The starting design was a 120-residue nanobody (VHH) that lay across the strands of its target, the bacterial UPF0237 protein UC3_00833, and reached a helix and loop near the target's C-terminus. All structures and binding effects described here were predicted by computation, and none were measured.

Target sequence: MRGILTVVGKDKVGIIAGVSQELAALNLNILDVSQTIMDNYFTMMMVLSLEKSTVSFEEIREKLNVLGQSLGVTIHIQNEEIFNTMHKL

Starting nanobody sequence: QLQLVESGGGLVQPGGSLRLSCAASGFTGRALFMAWVRQPHGKGLEYIATIWISDGSTYYSDSVKGRFTISRDNAKNTLYLQMNSLKPEDTAMYYCARLSGGYGRLHFYKGQGTQVTVSS

Structure prediction before any mutation:
Amino acid sequence: MRGILTVVGKDKVGIIAGVSQELAALNLNILDVSQTIMDNYFTMMMVLSLEKSTVSFEEIREKLNVLGQSLGVTIHIQNEEIFNTMHKL
Amino acid sequence: QLQLVESGGGLVQPGGSLRLSCAASGFTGRALFMAWVRQPHGKGLEYIATIWISDGSTYYSDSVKGRFTISRDNAKNTLYLQMNSLKPEDTAMYYCARLSGGYGRLHFYKGQGTQVTVSS
């Protein structure tokens, strides 16, 4: 099972360190990383392996949401299968 | 060919309401999220409302939480922002934004914007 993690924020350096630290704590392996810039915001996407997770997907989602609040950015994770079956818009 | 077209901006008095629309056309890839961002004159962009397409989750900045509502109409490929209890501080150019993934690559799209001016 894979997850798509998205981060939107202004302070890239501290954000990446905090996110990577939390992913390691949750035993989530990073499979791919992409990023793009829109003016003064960056957006980062990670493809994660959830296979060896120590907690449920809903707990991962909540922990990452709380982390985003503490880092001053928006963090969202979604199931890759749901993303692959989404329609336009 | 790919377009995001905002409309619905204008001049409104403090305490008033506006509804912004964003028509999306030409997109064939999947969206991760759509958002409203704004840029006050002489300042940087501010993300104010985001909707995650897969599960409908929303995010609002503290500056608009409780006053603005993001929504979408899948049948019309249209994103909305309902703005209530408008304040002079909400004066800005408002842009619709879309984060798409396709062919393993991220693409971020932003429209041309619609001006909202809140003044007595």

Residues are numbered sequentially along each chain, with no antibody scheme applied, and every substitution was in the binder. The binder's F33, W52, Y59, L99 and L106 rested on the target's strands. Its L45, Y47, F108 and K110 gathered around target residues M38 to Y41, while its R30, L32 and S54 reached toward target F83 and M86. Each round modified the best design so far, called the incumbent.

Round 1 tried L99R, replacing a leucine that lay against target T43. The variant was predicted to bind worse and was dropped. It could not be placed reliably on the target, but a long, charged side chain probably fitted poorly on this uncharged patch of strand.

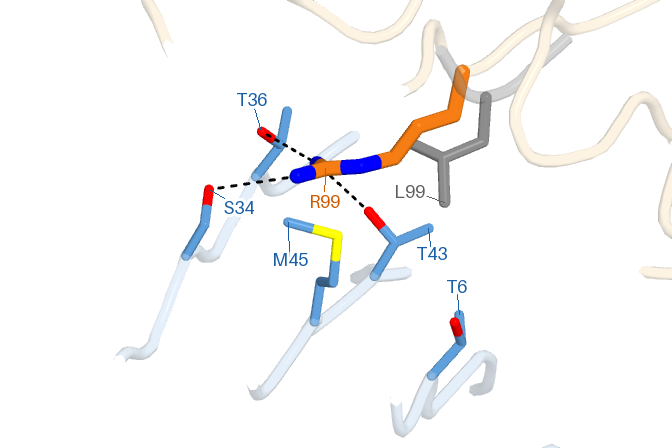
L99R beside target T6, T36, T43 and M45, with the old side chain in gray, the new one in orange and target residues in blue. Here and below, any dashes link polar atoms that lie close in one sampled model; the text counts only contacts that most of the models share.

Round 2 combined R30I and W52Q. The arginine had touched target M86, and the tryptophan had covered target T74 and H76. The modelled interaction got weaker, and no dependable pose emerged. Losing the aromatic ring was a plausible cause, though neither substitution was tested alone.

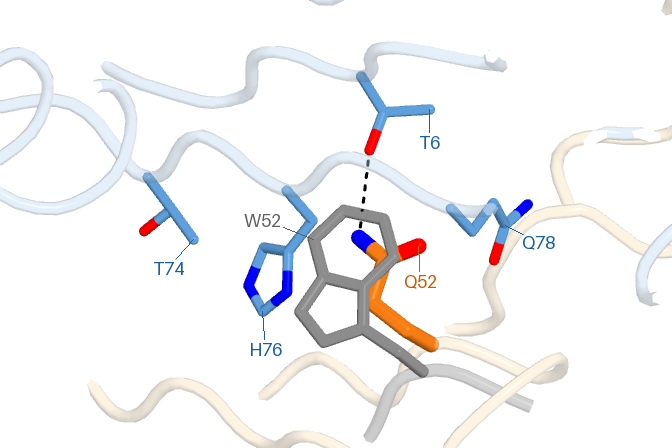
W52Q with target T6, T74, H76 and Q78.

Round 3 paired L32Q, at a leucine touching target M45 and F83, with R98Y, at an arginine with no consistent partner on the target. Together they were expected to hurt. The binding mode was unresolved. A polar amide may have suited the leucine's hydrophobic neighbours badly, but the tyrosine could also have been responsible.

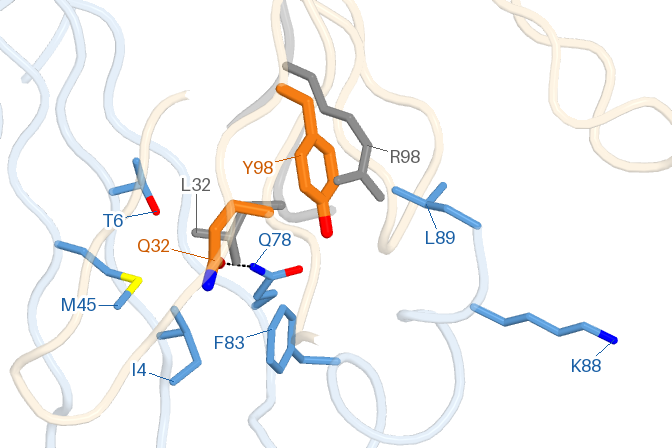
L32Q and R98Y with target M45, F83, K88 and L89.

Round 4 made W52M and D55G. The tryptophan lay on target T74 and H76, while the aspartate formed a salt bridge with target R61 and a hydrogen bond with H76. This pair was predicted to be harmful. No reliable structure showed why, though it gave up both a ring and a carboxylate around the same histidine.

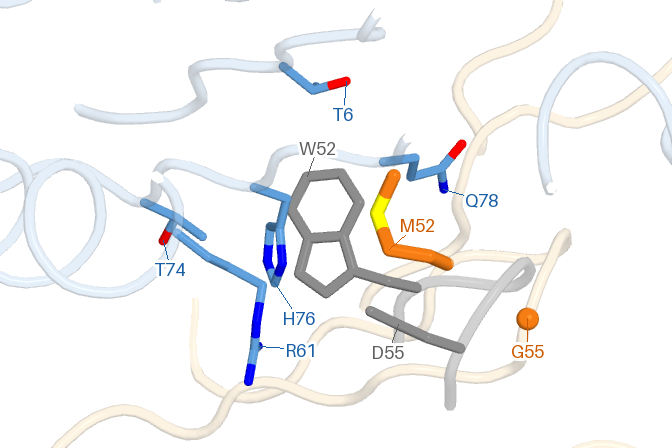
W52M and D55G with target R61, T74 and H76.

In round 5, A31M lengthened a side chain that only grazed target F83. Predicted binding was about the same, so the starting design remained the incumbent. The variant's placement was uncertain, leaving no evidence that methionine had found a useful contact.

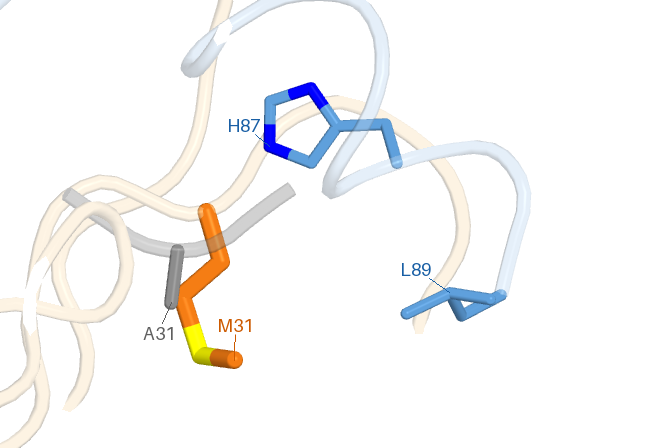
A31M near target H87 and L89.

Round 6 tested R98W, again at the arginine that lacked a steady target contact. Predicted binding was weaker, with no trustworthy pose. The contacts did not explain this result, although a bulky ring at the base of the binder's long loop might have disturbed its shape.

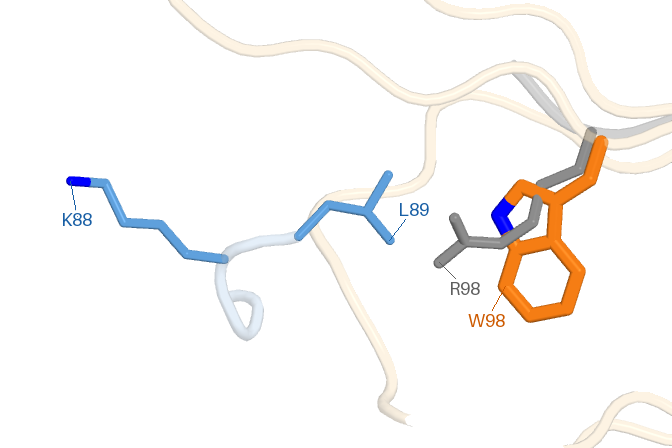
R98W near target K88 and L89.

Round 7 introduced W52F, putting a smaller ring where tryptophan had met target T74 and H76. The modelled interaction got stronger, and this variant became the incumbent. Phenylalanine sat against target T6 and H76, and the binder's Y59 also gained contact with H76. The compact ring probably fitted these strands better while still offering the histidine a flat face.

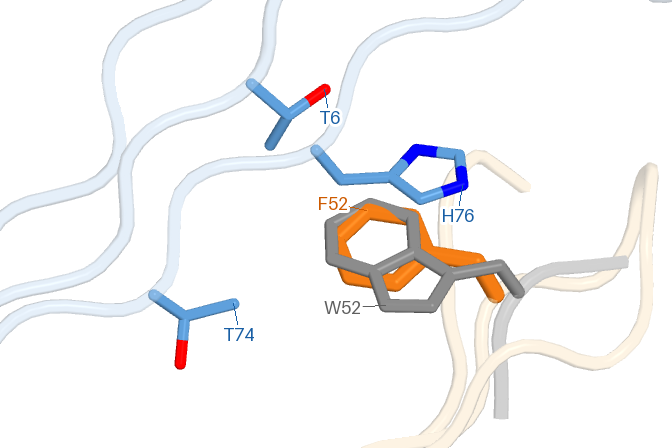
W52F with target T6, T74 and H76.

Round 8 exchanged that phenylalanine, now on target T6 and H76, through F52M. The design was predicted to bind far worse, so phenylalanine stayed. No clear pose was found. Methionine is hydrophobic but flexible, which suggested that the site needed a rigid, flat shape as well as a nonpolar surface.

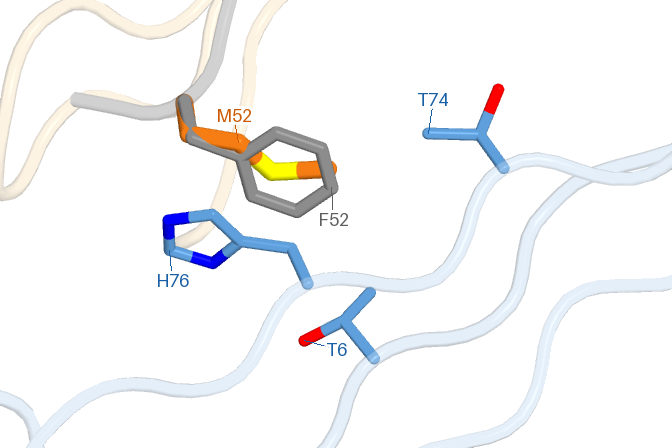
F52M with target T6, T74 and H76.

In round 9, I53Y replaced an isoleucine that leaned on L89, the target's last residue. Predicted binding was much weaker. The new contacts could not be established, but tyrosine may have been too long for a space that suited a compact, branched side chain.

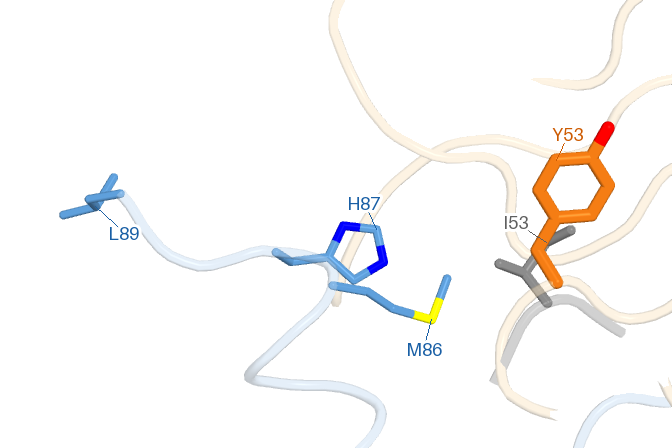
I53Y with target M86, H87 and L89.

Round 10 tried S54T at a serine hydrogen-bonded to target Q78. It was predicted to be harmless but offered no advantage, and was not carried forward. Threonine kept the bond and added contact with target I82, while the binder's F108 picked up target T36 and T43. Keeping the hydroxyl may have mattered more than the extra packing.

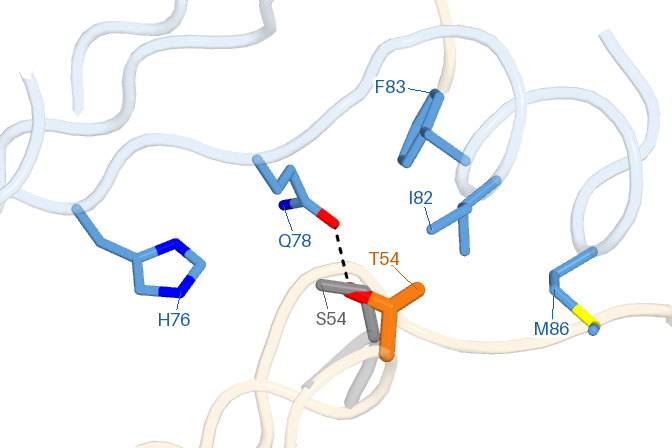
S54T with target Q78, I82 and F83.

Round 11 put an acid in place of the ring on target T6 and H76, with F52D. This was expected to hurt badly. The variant had no convincing pose of its own. Aspartate probably covered too little of the strands, and burying its charge would have been costly.

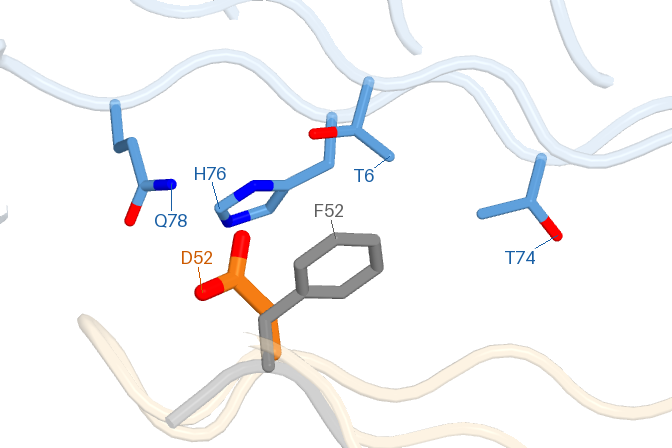
F52D, laid onto the earlier design's pose, with target T6, T74, H76 and Q78.

Round 12 tested F33D, at a phenylalanine spanning target T6, V8 and T43. The modelled interaction got far weaker, and the complex was poorly defined. Valine and the methyl groups of threonine make a fairly nonpolar surface, which likely suited a broad ring much better than a small anion.

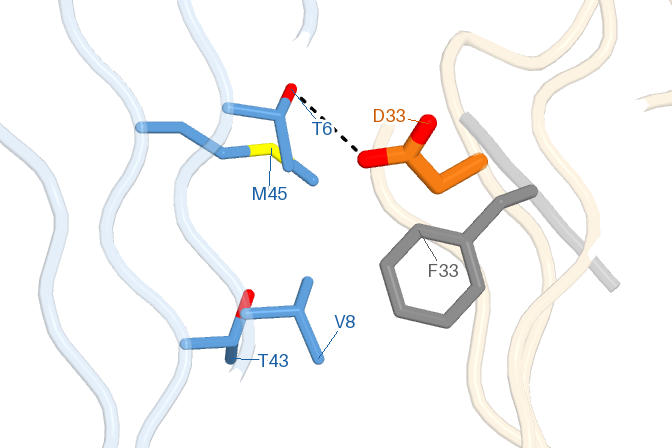
F33D with target T6, V8, T43 and M45.

In round 13, Y59T shortened a side chain that rested on target T74 and H76. The variant was predicted to bind worse. Its geometry was uncertain, but threonine, despite retaining a hydroxyl, presumably lacked the reach and surface of the tyrosine ring.

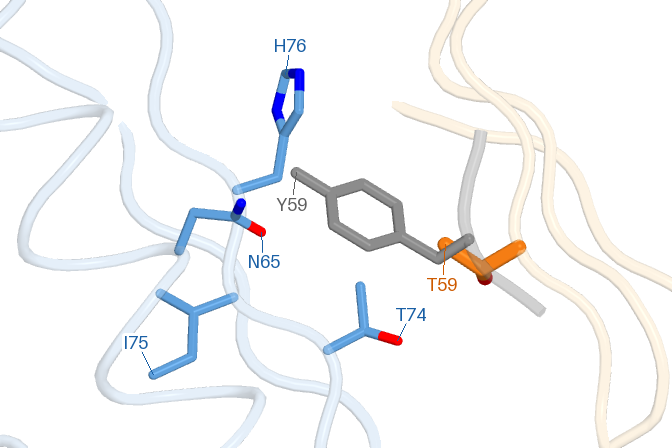
Y59T with target N65, T74, I75 and H76.

Round 14 made F52L, placing leucine where phenylalanine met target T6 and H76. The substitution was predicted to be very harmful and gave no reliable pose. Together with the methionine and aspartate results, this pointed to a need for an aromatic ring that hydrophobicity alone could not meet.

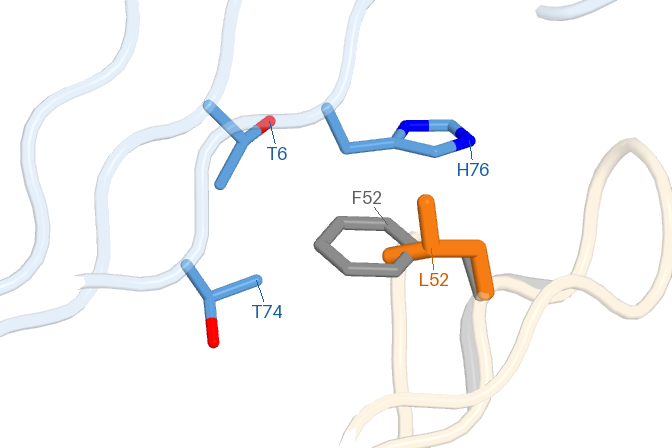
F52L, laid onto the earlier design's pose, with target T6, T74 and H76.

Round 15 combined Y103S and L106S. In the incumbent, the tyrosine touched target V47 and hydrogen-bonded to target E80, while the leucine lay across target S34, Q35, T36 and M45. Predicted binding was weaker. The variant could not be positioned with confidence. Small serines probably left surface uncovered, though this round could not separate their effects.

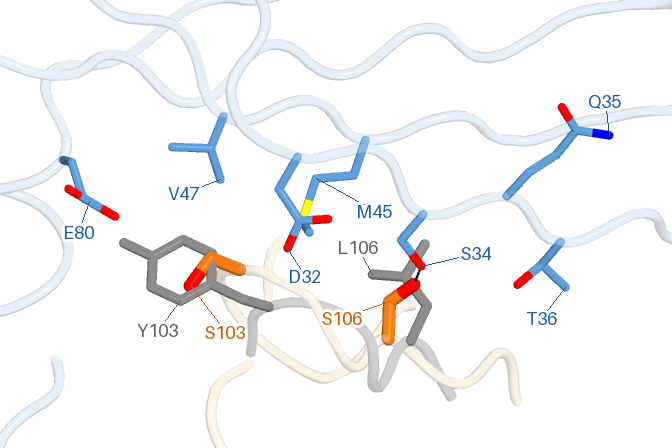
Y103S and L106S with target S34, Q35, T36, M45, V47 and E80.

Round 16 changed only the tyrosine beside target V47 and E80, through Y103R. The modelled interaction was essentially unchanged, and the incumbent stayed. Arginine kept the V47 contact and formed a salt bridge with E80, but it also approached the positively charged target R2, and the binder's R30 lost contact with target N84. These gains and costs may have cancelled.

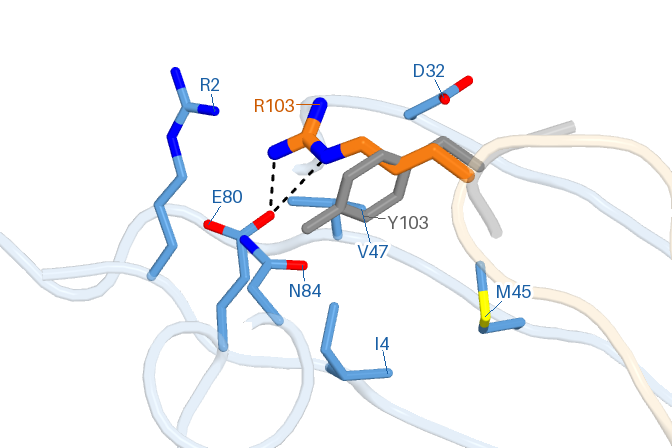
Y103R with target R2, V47, E80 and N84.

In round 17, S57G removed a side chain that merely brushed target H76. It was predicted to be helpful and joined W52F in the incumbent. Glycine itself still made little contact, but the binder's S54 now touched target I82, and its Y103 met target F83 and hydrogen-bonded to target N84. The benefit seemed indirect, perhaps because glycine's backbone freedom let the binder settle against the helix.

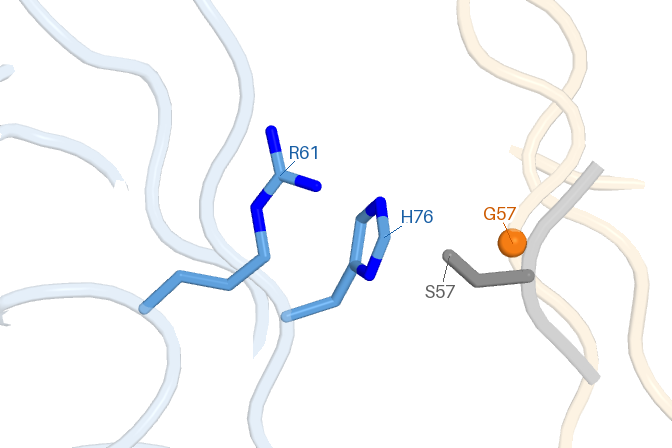
S57G near target R61 and H76.

Round 18 paired A31S with G101L. The alanine had lightly touched target F83 and L89, and the glycine had only skimmed F83. The design was predicted to bind better, and both substitutions were kept. Serine hydrogen-bonded to the backbone of target L89, and leucine nestled against target M45 and F83. The binder's F52 also gained target Q78 and its S54 gained F83, while its L32 lost target M45 and its Y103 lost target V47 and E80. Securing the target's tail and filling a hydrophobic gap were both plausible explanations, and neither was isolated.

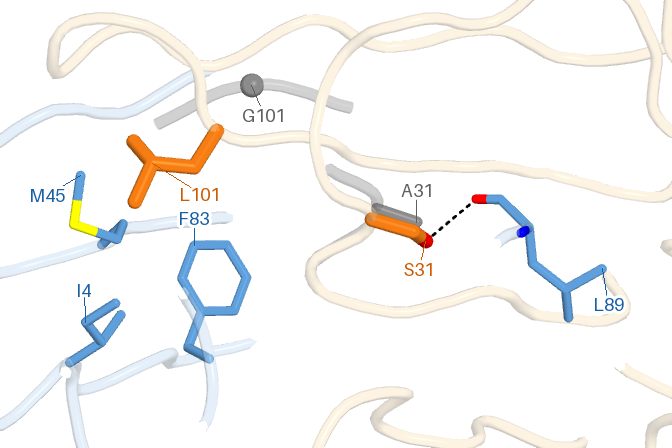
A31S and G101L with target I4, M45, F83 and L89.

Round 19 tried S54N, at the serine that bonded to target Q78 and touched target I82 and F83. The modelled interaction got much weaker, and serine was retained. Asparagine kept the helix contacts, reached target H87, and hydrogen-bonded to both H87 and the F83 backbone. However, the Q78 bond disappeared, the binder's F52 lost Q78 too, and its N77 let go of target L89. The longer amide apparently won local bonds at the expense of the surrounding fit.

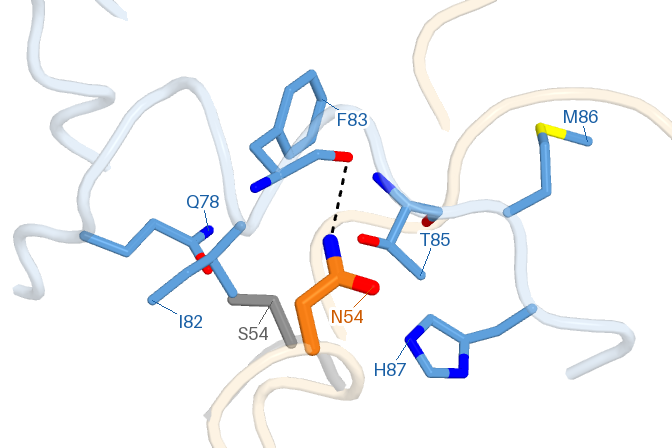
S54N with target Q78, I82, F83 and H87.

The best design overall came from round 18 and carried A31S, W52F, S57G and G101L. It was predicted to bind far better than the starting design, with moderate confidence in its modelled interface.

Final nanobody sequence: QLQLVESGGGLVQPGGSLRLSCAASGFTGRSLFMAWVRQPHGKGLEYIATIFISDGGTYYSDSVKGRFTISRDNAKNTLYLQMNSLKPEDTAMYYCARLSLGYGRLHFYKGQGTQVTVSS

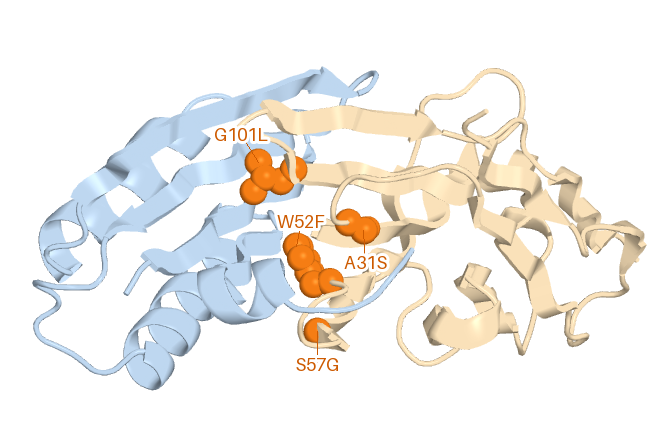
The whole final complex, with the target in pale blue, the binder in pale orange and the side chains that differ from the start as orange spheres.

The predictions favored a binder that covered the target's strands with well-fitted aromatic and aliphatic side chains. At binder position 52, facing target T6, T74, H76 and Q78, phenylalanine did better than tryptophan and far better than methionine, leucine or aspartate. They also favored keeping the binder's F33 over target T6, V8 and T43, its Y59 over target T74 and H76, and its L99 on T43. The binder's Y47, L106 and F108 extended this surface, although none was tested alone.

Toward the target's helix and tail, the predictions favored isoleucine at binder position 53, a small hydroxyl side chain at 54 to bond with target Q78, and the combination of serine at 31 with leucine at 101. Glycine at 57 appeared to support that fit. Binder position 103 accepted tyrosine or arginine, while 98 was best left as arginine, which bonded to the backbone of target L89 in the final model. The changes to avoid, by these predictions, were charges at binder positions 33, 52 and 99, loss of the ring at 52 or 59, bulky aromatics at 53 or 98, and asparagine at 54.